# Side-chain substitutions in a minibinder against corrinoid adenosyltransferase

The target was a corrinoid adenosyltransferase from the Microgenomates group.

Target sequence: MSITTKTGDKGYTSVAGRRVKKDSKIIEAIGTIDELQAIIEEVEIQKDLYEIMGAIACGNKITNYELRITNLENEIEKLEKKLKPVTKFLIFKKEKARKLNWVRTVVRRAERKVVALRNYKLRITNYELIVIYLNRLSDYFYLLARLREDASSR

Starting binder: MRPPRSRAERRQFRRDMAIVFAVRAGEREPTRADLRAARRLKRTLERYTGEPASEEYVEFMRRAFRRLRS

The predicted pose of the binder on its target:
């Protein structure tokens, strides 16, 4: 089998250059989290996502991460108190609600990609907490989408 | 408030992360290009987190690239 240059875009990976051996799971997880960072407006969450990427790629420690998860859970609880239990409607019609639900779906994809990294978890600082954070983050955006759908205007 | 990263900057960020992951894995000898990627990644993470690079990252850079500095 030929392993020589056949990449679609820029040709062959240099032996001495910045090319690394492809691990599509790592690249996909980092790419999805980077996408999330670009579409999420909350600055604190953007910082969390950069720290998650640093933990995955670099082994960086994430300080106070249990507190960050607790803070996110507190926000979820506040939103749940404002909303009635869901019994039937999962379709978002208002533009802002649909956008927030789209963010939620990207968060769910990021969670799946990080779960797929479980064979690397010894190299990923706070791996289990990262998975928990992303799980909670998808719940957070779901509830935000519901709040915006229930808003009297727009 | 920082401006959003361009497509090129985002691609470079992802490449730098993949490079650093591979160097940490010990899959090949690190190069000076790898060191430049690790330094660039450090700057990007510091800019967007507002935090200094972790002690673990600084120690990784010192160990992994030791032979390129001496």
């Amino acid at each position: 089998m030929s392993i020589t240059t056949k990449t679609g875009d820029k040709g062959y990976t240099s032996v001495a250059g910045r090319r690394v051996k492809k691990d599509s799971k790592i690249i996909e997880a980092i790419g999805t989290i980077d996408e999330l960072q670009a579409i999420i407006e909350e600055v604190e969450i953007q910082k969390d996502l950069y720290e998650i990427m640093g933990a995955i790629a670099c082994g960086n420690k994430i300080t106070n991460y249990e507190l960050r998860i607790t803070n996110l859970e507190n926000e979820i609880e506040k939103l749940e108190k404002k909303l009635k239990p869901v019994t039937k409607f999962l379709i978002f019609k208002k533009e802002k609600a649909r956008k927030l639900n789209w963010v939620r779906t990207v968060v769910r994809r990021a969670e799946r990609k990080v779960v797929a990294l479980r064979n690397y978890k010894l190299r990923i600082t706070n791996y289990e907490l990262i998975v928990i954070y992303l799980n909670r983050l998808s719940d957070y955006f779901y509830l935000l989408a519901r709040l915006r759908e229930d808003a009297s205007s727009r | 408030m920082r401006p959003p990263r361009s497509r090129a900057e985002r691609r470079q960020f992802r490449r730098d992360m993949a490079i650093v992951f591979a160097v940490r894995a010990g899959e090949r000898e690190p190069t000076r290009a790898d060191l430049r990627a690790a330094r660039r990644l450090k700057r990007t993470l510091e800019r967007y987190t507002g935090e200094p690079a972790s002690e673990e990252y600084v120690e990784f850079m010192r160990r992994a690239f030791r032979r390129l500095r001496s």

All structures and binding effects described here are model predictions, so experiments might show something different.

## Ala18→Val + Ile19→Val + Val20→Phe

The first variant altered three neighbors in the binder's first helix. Ala18 had rested against target Ile27 and Val20 against target Cys58, while Ile19 had no lasting contact.

The combination was predicted to be very harmful, leaving the starting design as the baseline. No reliable bound structure emerged. Larger side chains at 18 and 20 may have crowded the interface, but no single substitution could be blamed.

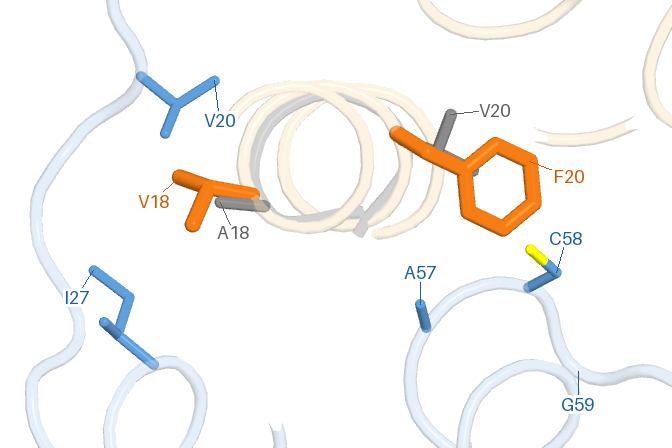
Val20→Phe and Ala18→Val near target Ile27, Ala57 and Cys58, with old side chains gray, new ones orange and target residues blue. Only one of the repeated predictions is pictured each time, with dashes for its possible hydrogen bonds; a bond that most other predictions lack is treated as absent in the text.

## Ala25→Leu

Binder Ala25, also in the first helix, only grazed target Arg123.

Leucine here was predicted to be harmful and was not kept. The binder could not be placed with confidence, so no contacts were available to explain the result.

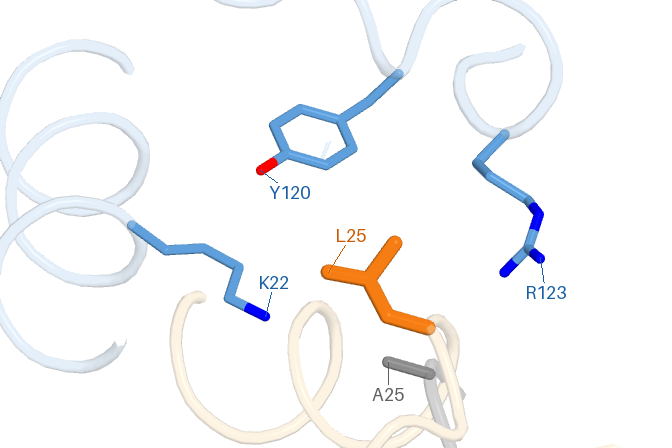
Ala25→Leu with target Lys22, Tyr120 and Arg123.

## Thr31→Phe + Tyr48→Met

Thr31 lay in a binder loop without a stable partner, whereas Tyr48, in the second helix, leaned on target Tyr50.

The pair was predicted to be harmful and was dropped. Its binding arrangement was uncertain. Losing contact between two aromatic rings was one possible cause, and exposing a greasy phenylalanine was another.

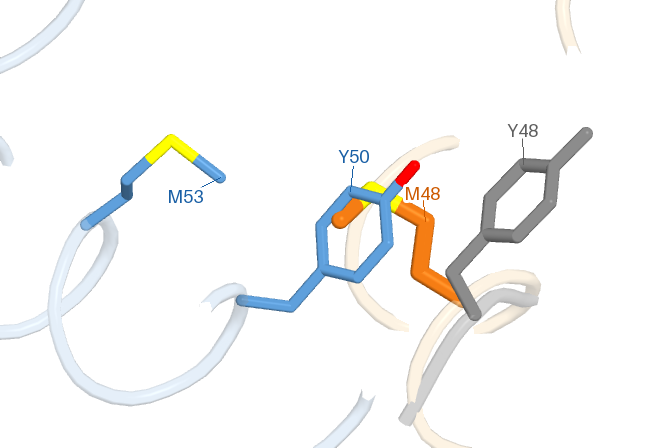
Tyr48→Met beside target Tyr50 and Met53.

## Arg10→Lys + Glu27→Asp + Glu51→Asn

Arg10, in the binder's first helix, lay against target Asp34, forming a salt bridge and a hydrogen bond to its backbone. Of the two binder loop residues, Glu27 had no persistent contact and Glu51 brushed the target's own Glu51.

These substitutions were predicted to be harmful, and the baseline stood. No dependable complex resulted. Lysine keeps arginine's charge but offers fewer hydrogen-bonding options, which may have mattered, although the loop changes could also have contributed.

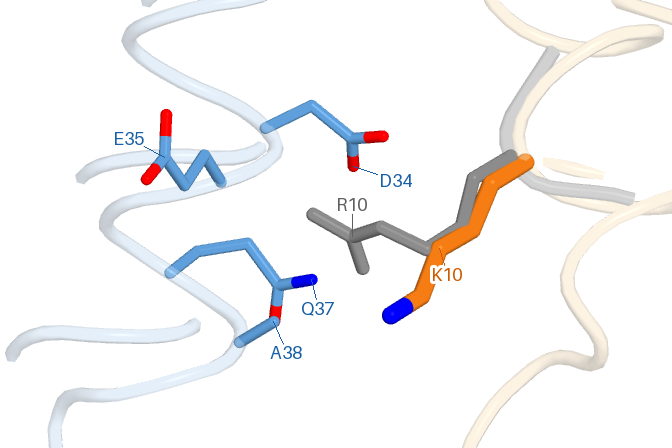
Arg10→Lys with target Asp34, Glu35 and Gln37.

## Ala25→Leu + Thr44→Gln + Leu45→Met

Binder Ala25 barely reached target Arg123. In the binder's second helix, Thr44 had no regular partner and Leu45 sat against target Tyr50 and Gly54.

Together, the three were predicted to be helpful, and this variant became the baseline. Leu25 nestled against target Tyr120 and Arg123, and its backbone hydrogen-bonded to Arg123. Met45 contacted target Cys58, Gln44 grazed target Tyr50, and binder Tyr48 gained a hydrogen bond to target Gln37. Since Ala25→Leu alone had been harmful, any benefit from it apparently depended on the accompanying changes.

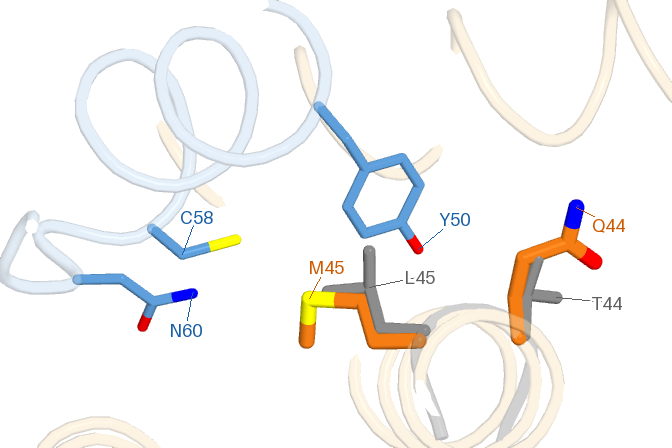
Leu45→Met and Thr44→Gln near target Tyr50, Cys58 and Asn60.

## Phe13→Leu + Ala22→Lys + Arg24→Leu

In the binder's first helix, Phe13 covered target Tyr50 and Met53, and Ala22 skimmed target Asp23. Arg24 touched target Cys58 and hydrogen-bonded to the backbones of target Ala57 and Arg123.

This set was predicted to be severely harmful and was discarded. No credible pose was found. The variant gave up both an aromatic ring and a hydrogen-bonding side chain, and either loss could have been costly.

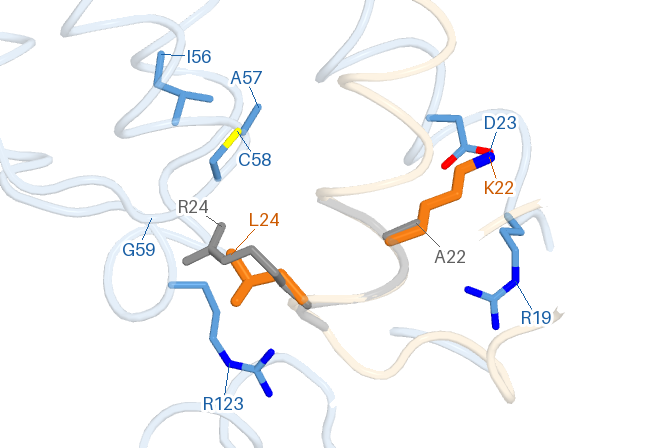
Arg24→Leu and Ala22→Lys with target Asp23, Ala57, Cys58 and Arg123.

## Arg28→Glu

Binder Arg28, in the loop after the first helix, sat close to another positive charge, target Arg19.

Reversing its charge was predicted to be helpful, so Glu28 entered the baseline. The glutamate lay against target Arg18 and formed a salt bridge with it. Removing repulsion from this positive patch probably explained at least part of the gain.

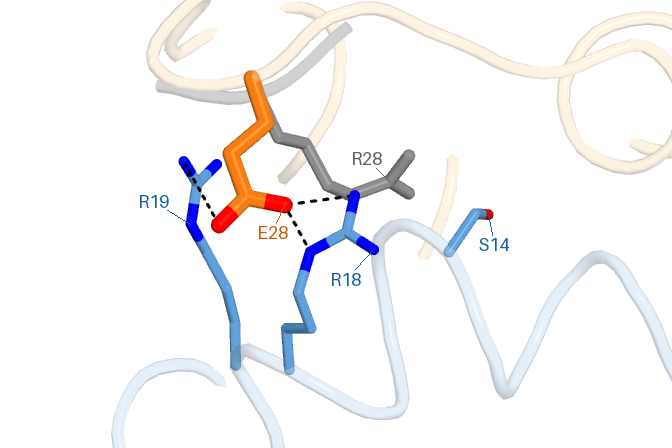
Arg28→Glu beside target Arg18 and Arg19.

## Phe21→Ile + Gln44→Arg + Tyr48→Met

Phe21, in the binder's first helix, fitted against target Ile26, Ala57 and Tyr120. Binder Gln44 lightly touched target Tyr50, while binder Tyr48 rested on that ring and hydrogen-bonded to target Gln37.

The variant was predicted to be harmful and was set aside. The binder shifted, and Ile21 kept target Ile26 and Ala57 but missed Tyr120. Met48 still touched target Tyr50 without the Gln37 bond, and Arg44 found no steady partner. These losses plausibly added up.

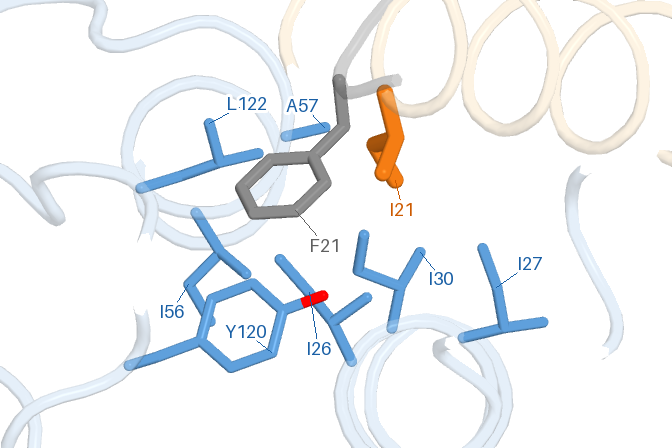
Phe21→Ile among target Ile26, Ile30, Ala57 and Tyr120.

## Asp34→His

The binder's own Asp34, in its second helix, had no sustained contact with the target.

Histidine was predicted to be harmful, so aspartate stayed. His34 made no sustained contact either, and the salt bridge between binder Glu28 and target Arg18 disappeared. Losing negative charge may have mattered, but the contacts gave no clear explanation.

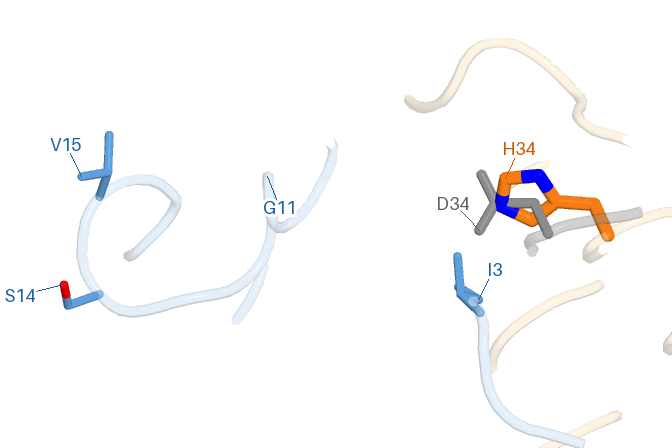
Binder Asp34→His near target Ile3, Ser14 and Val15.

## Leu25→Ala + Met45→Leu

This variant restored two starting residues. Binder Leu25 had rested on target Tyr120 and Arg123, while Met45 now only skirted target Tyr50, Cys58 and Asn60.

The reversal was predicted to be harmful, and the baseline kept Leu25 and Met45. The binder moved, Ala25 scarcely reached target Arg123, and binder Tyr48 lost its bond to target Gln37. Leu45 made the same faint contacts as methionine. Lost packing at 25 was a plausible cause, though it was not isolated.

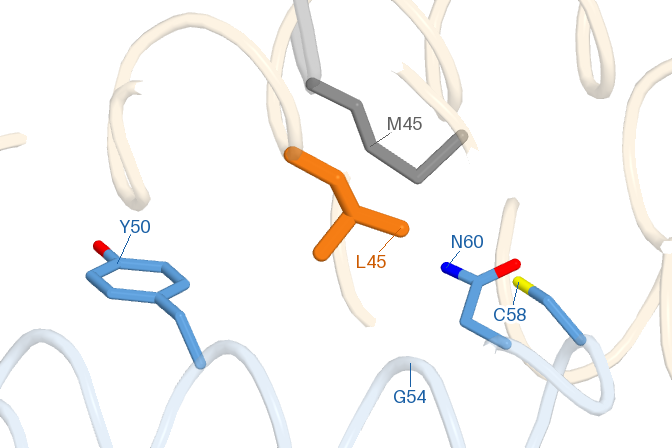
Met45→Leu with target Tyr50, Gly54, Cys58 and Asn60.

## Glu27→Ile

In this baseline, the binder's loop residue Glu27 formed a salt bridge with target Lys22.

Isoleucine was predicted to be highly harmful and was rejected. The binder's position became uncertain. A branched, nonpolar side chain probably suited this charged surface poorly, and it may also have disturbed the loop.

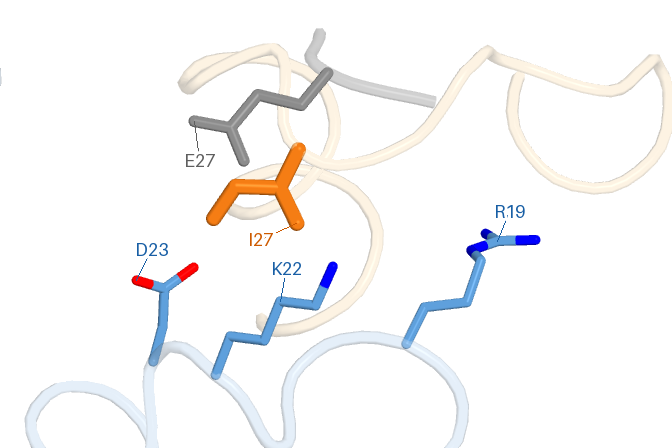
Glu27→Ile near target Arg19, Lys22 and Asp23.

## Arg5→Ser

Arg5, near the binder's N-terminus, had originally contacted target Asp34, Gln37 and Tyr50, but no longer held any of them consistently.

Serine was predicted to be harmless, with no clear gain, so the baseline was unchanged. Ser5 also lacked a stable partner, suggesting that this position contributed little. Binder Glu28 lost its salt bridge to target Arg18 without evident cost, so that bridge seemed dispensable.

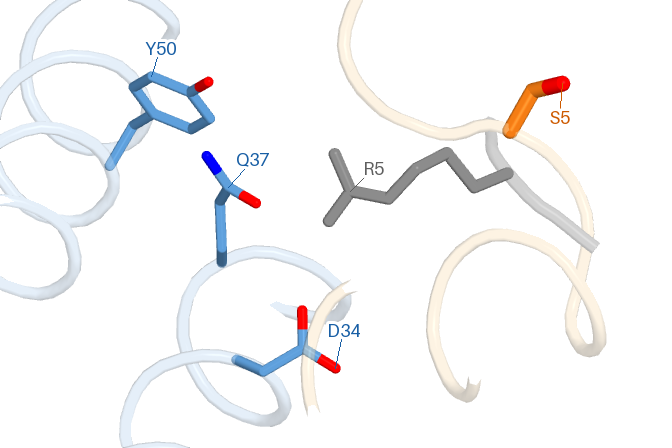
Arg5→Ser with target Asp34, Gln37 and Tyr50.

## Arg24→Leu

Binder Arg24 lay against target Ala57 and Cys58 and hydrogen-bonded to the backbones of both, as well as to that of target Arg123.

On its own, this substitution was predicted to be very harmful, and arginine remained. No trustworthy complex was obtained. Arginine can donate hydrogen bonds to several backbone carbonyls at once, whereas leucine's side chain donates none, so an anchor was probably lost.

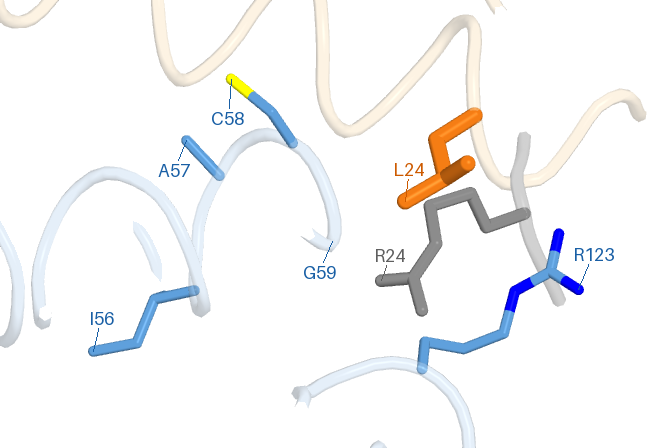
Arg24→Leu with target Ala57, Cys58 and Arg123.

## Phe21→Leu

The ring of binder Phe21 sat among target Ile26, Ala57 and Tyr120.

The exchange was predicted to be strongly harmful and was not adopted. It yielded no convincing bound arrangement. Together with the earlier isoleucine variant, this suggested that being hydrophobic was not enough and that the site needed the ring's reach and flat shape.

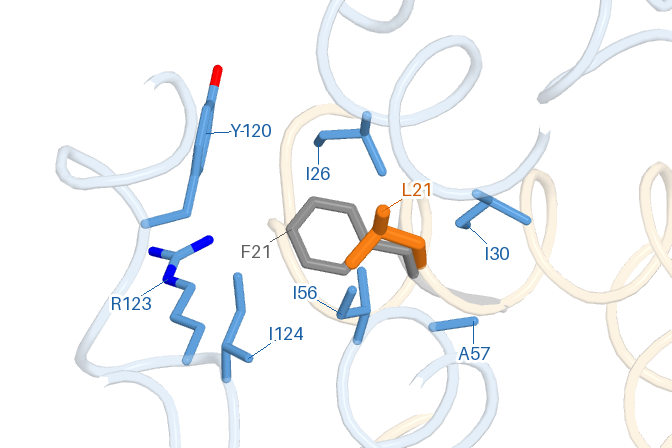
Phe21→Leu among target Ile26, Ile30, Ala57 and Tyr120.

## Arg24→Phe + Leu25→Asn + Glu29→Asp

Binder Arg24 bonded to the target backbone at Ala57, Cys58 and Arg123, and Leu25 contacted target Tyr120 and Arg123. Glu29, in the binder's adjoining loop, grazed target Arg18.

A very harmful effect was predicted, and the baseline held. The binder had no well-defined placement. Phenylalanine, like leucine, could not replace arginine's hydrogen bonds, which may have been enough to explain the result without the other two substitutions.

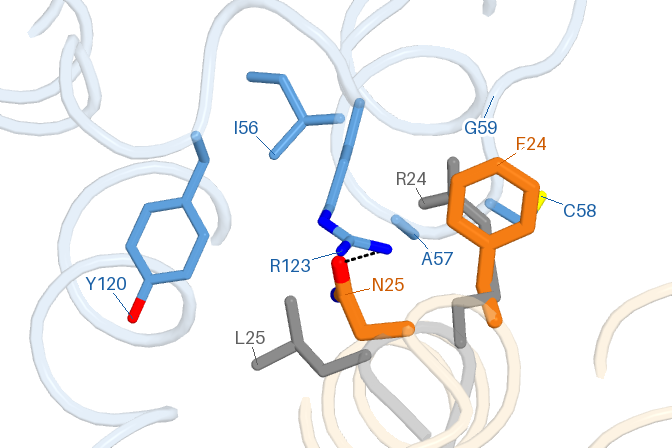
Arg24→Phe and Leu25→Asn near target Ala57, Cys58, Tyr120 and Arg123.

## Ile19→Thr + Ser54→Pro

Binder Ile19 brushed target Val15 and Ala16. Ser54, in the loop before the binder's third helix, just reached target Asn60.

The pair was predicted to be very helpful and became the baseline. Pro54 and binder Glu56 both settled against target Asn60, while Thr19 only grazed target Arg19. Binder Gln44 now packed against and hydrogen-bonded to target Tyr50. Proline may have stiffened the loop, and threonine may have suited a partly exposed position, but neither was tried alone.

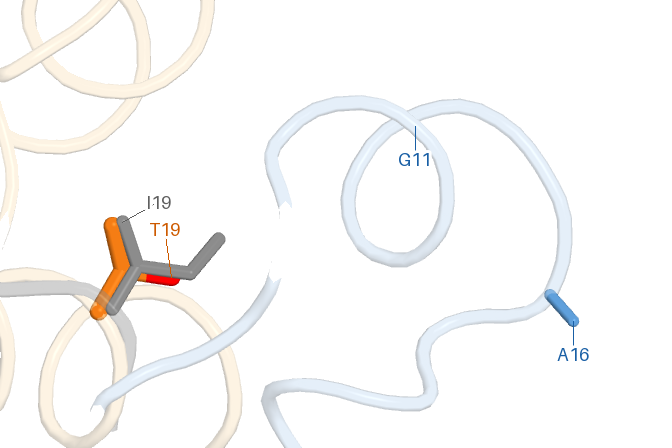
Ile19→Thr near target Gly11 and Ala16.

## Leu25→Tyr + Glu27→Arg

Binder Leu25 still leaned on target Tyr120 and Arg123, while Glu27 no longer had a steady partner.

These substitutions were predicted to be harmful, and neither was retained. Tyr25 kept the same partners. Arg27 hydrogen-bonded to the backbone of target Arg19 but brought its positive charge close to target Arg19 and Lys22. Repulsion probably outweighed the new bond, although a cost from tyrosine could not be excluded.

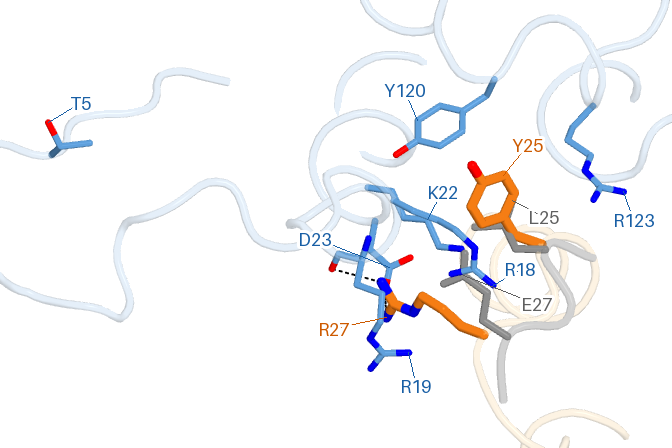
Glu27→Arg and Leu25→Tyr with target Arg19, Lys22, Tyr120 and Arg123.

## Leu25→Ala + Glu28→Arg + Pro54→Ser

Three binder positions returned to their starting residues. Leu25 had contacted target Tyr120 and Arg123, Glu28 had grazed target Lys6, and Pro54 had rested on target Asn60.

The reversal was predicted to be severely harmful and was discarded. Ala25 kept target Arg123 but lost Tyr120, and Arg28 barely met target Tyr12. Ser54 hydrogen-bonded to target Asn60, yet binder Glu56 lost its packing there and its bond to the backbone of target Lys61. The penalty may have been shared among all three sites.

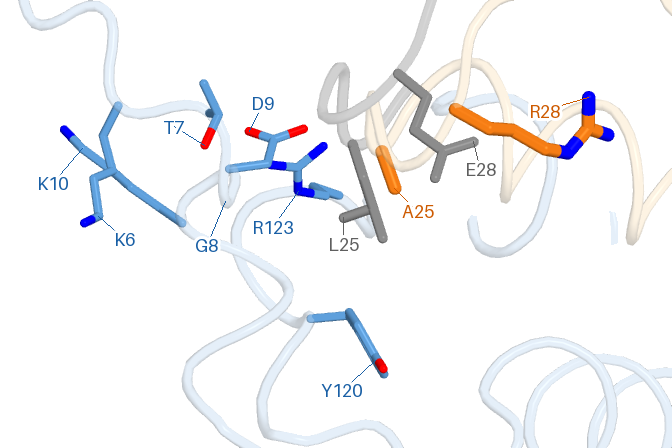
Glu28→Arg and Leu25→Ala with target Lys6, Tyr120 and Arg123.

## Tyr48→Leu

Binder Tyr48 lay on target Tyr50 and hydrogen-bonded to target Gln37.

Leucine was predicted to be harmful, so tyrosine stayed. Leu48 still touched target Tyr50 but could not bond to Gln37, and binder Gln44 lost its hold on Tyr50. As both methionine variants had also hinted, nonpolar contact alone seemed a poor replacement for a ring bearing a hydroxyl.

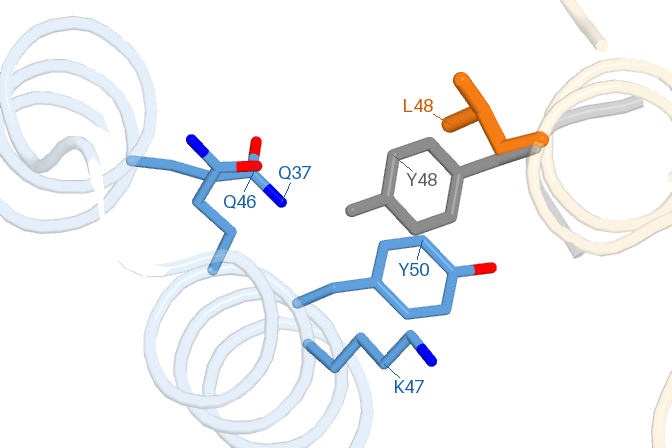
Tyr48→Leu beside target Gln37 and Tyr50.

## The final design and what the target favored

The best design was the baseline established by Ile19→Thr + Ser54→Pro, which also carried Ala25→Leu + Thr44→Gln + Leu45→Met and Arg28→Glu. It was predicted to be far better than the starting binder, with a confidently modelled interface.

Final binder: MRPPRSRAERRQFRRDMATVFAVRLGEEEPTRADLRAARRLKRQMERYTGEPAPEEYVEFMRRAFRRLRS

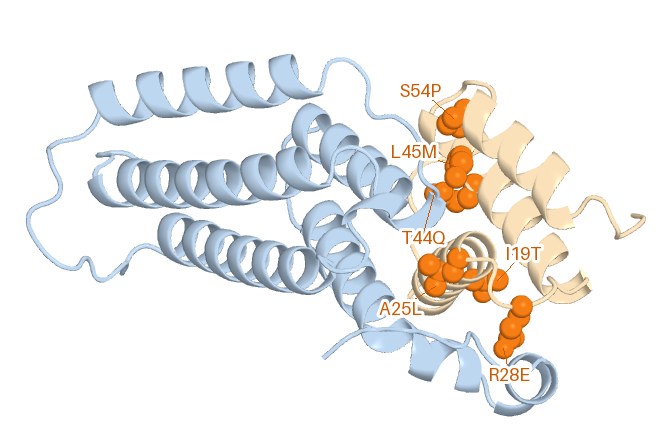
The final complex, with the target pale blue, the binder pale orange and side chains that differ from the start as orange spheres.

The predictions favored a first helix anchored by phenylalanine at 21, against target Ile26, Ala57 and Tyr120, and arginine at 24, bonding to the target backbone at Ala57, Cys58 and Arg123. Binder Phe13, Met17, Ala18 and Val20 extended the nonpolar face, while Arg10 and Arg14 paired with target Asp34, though none of these was tested singly.

Elsewhere on the binder, they favored tyrosine at 48 to engage target Tyr50 and Gln37. Leu25, Gln44 and Met45 were favored as a group, as were Thr19 and Pro54. Acidic side chains were preferred at binder positions 27, 28 and 34, near the target's positive patch of Arg18, Arg19 and Lys22. The changes to avoid were positive charge beside that patch, isoleucine at 27, nonpolar replacements for Arg24, and aliphatic replacements for the rings at 21 and 48.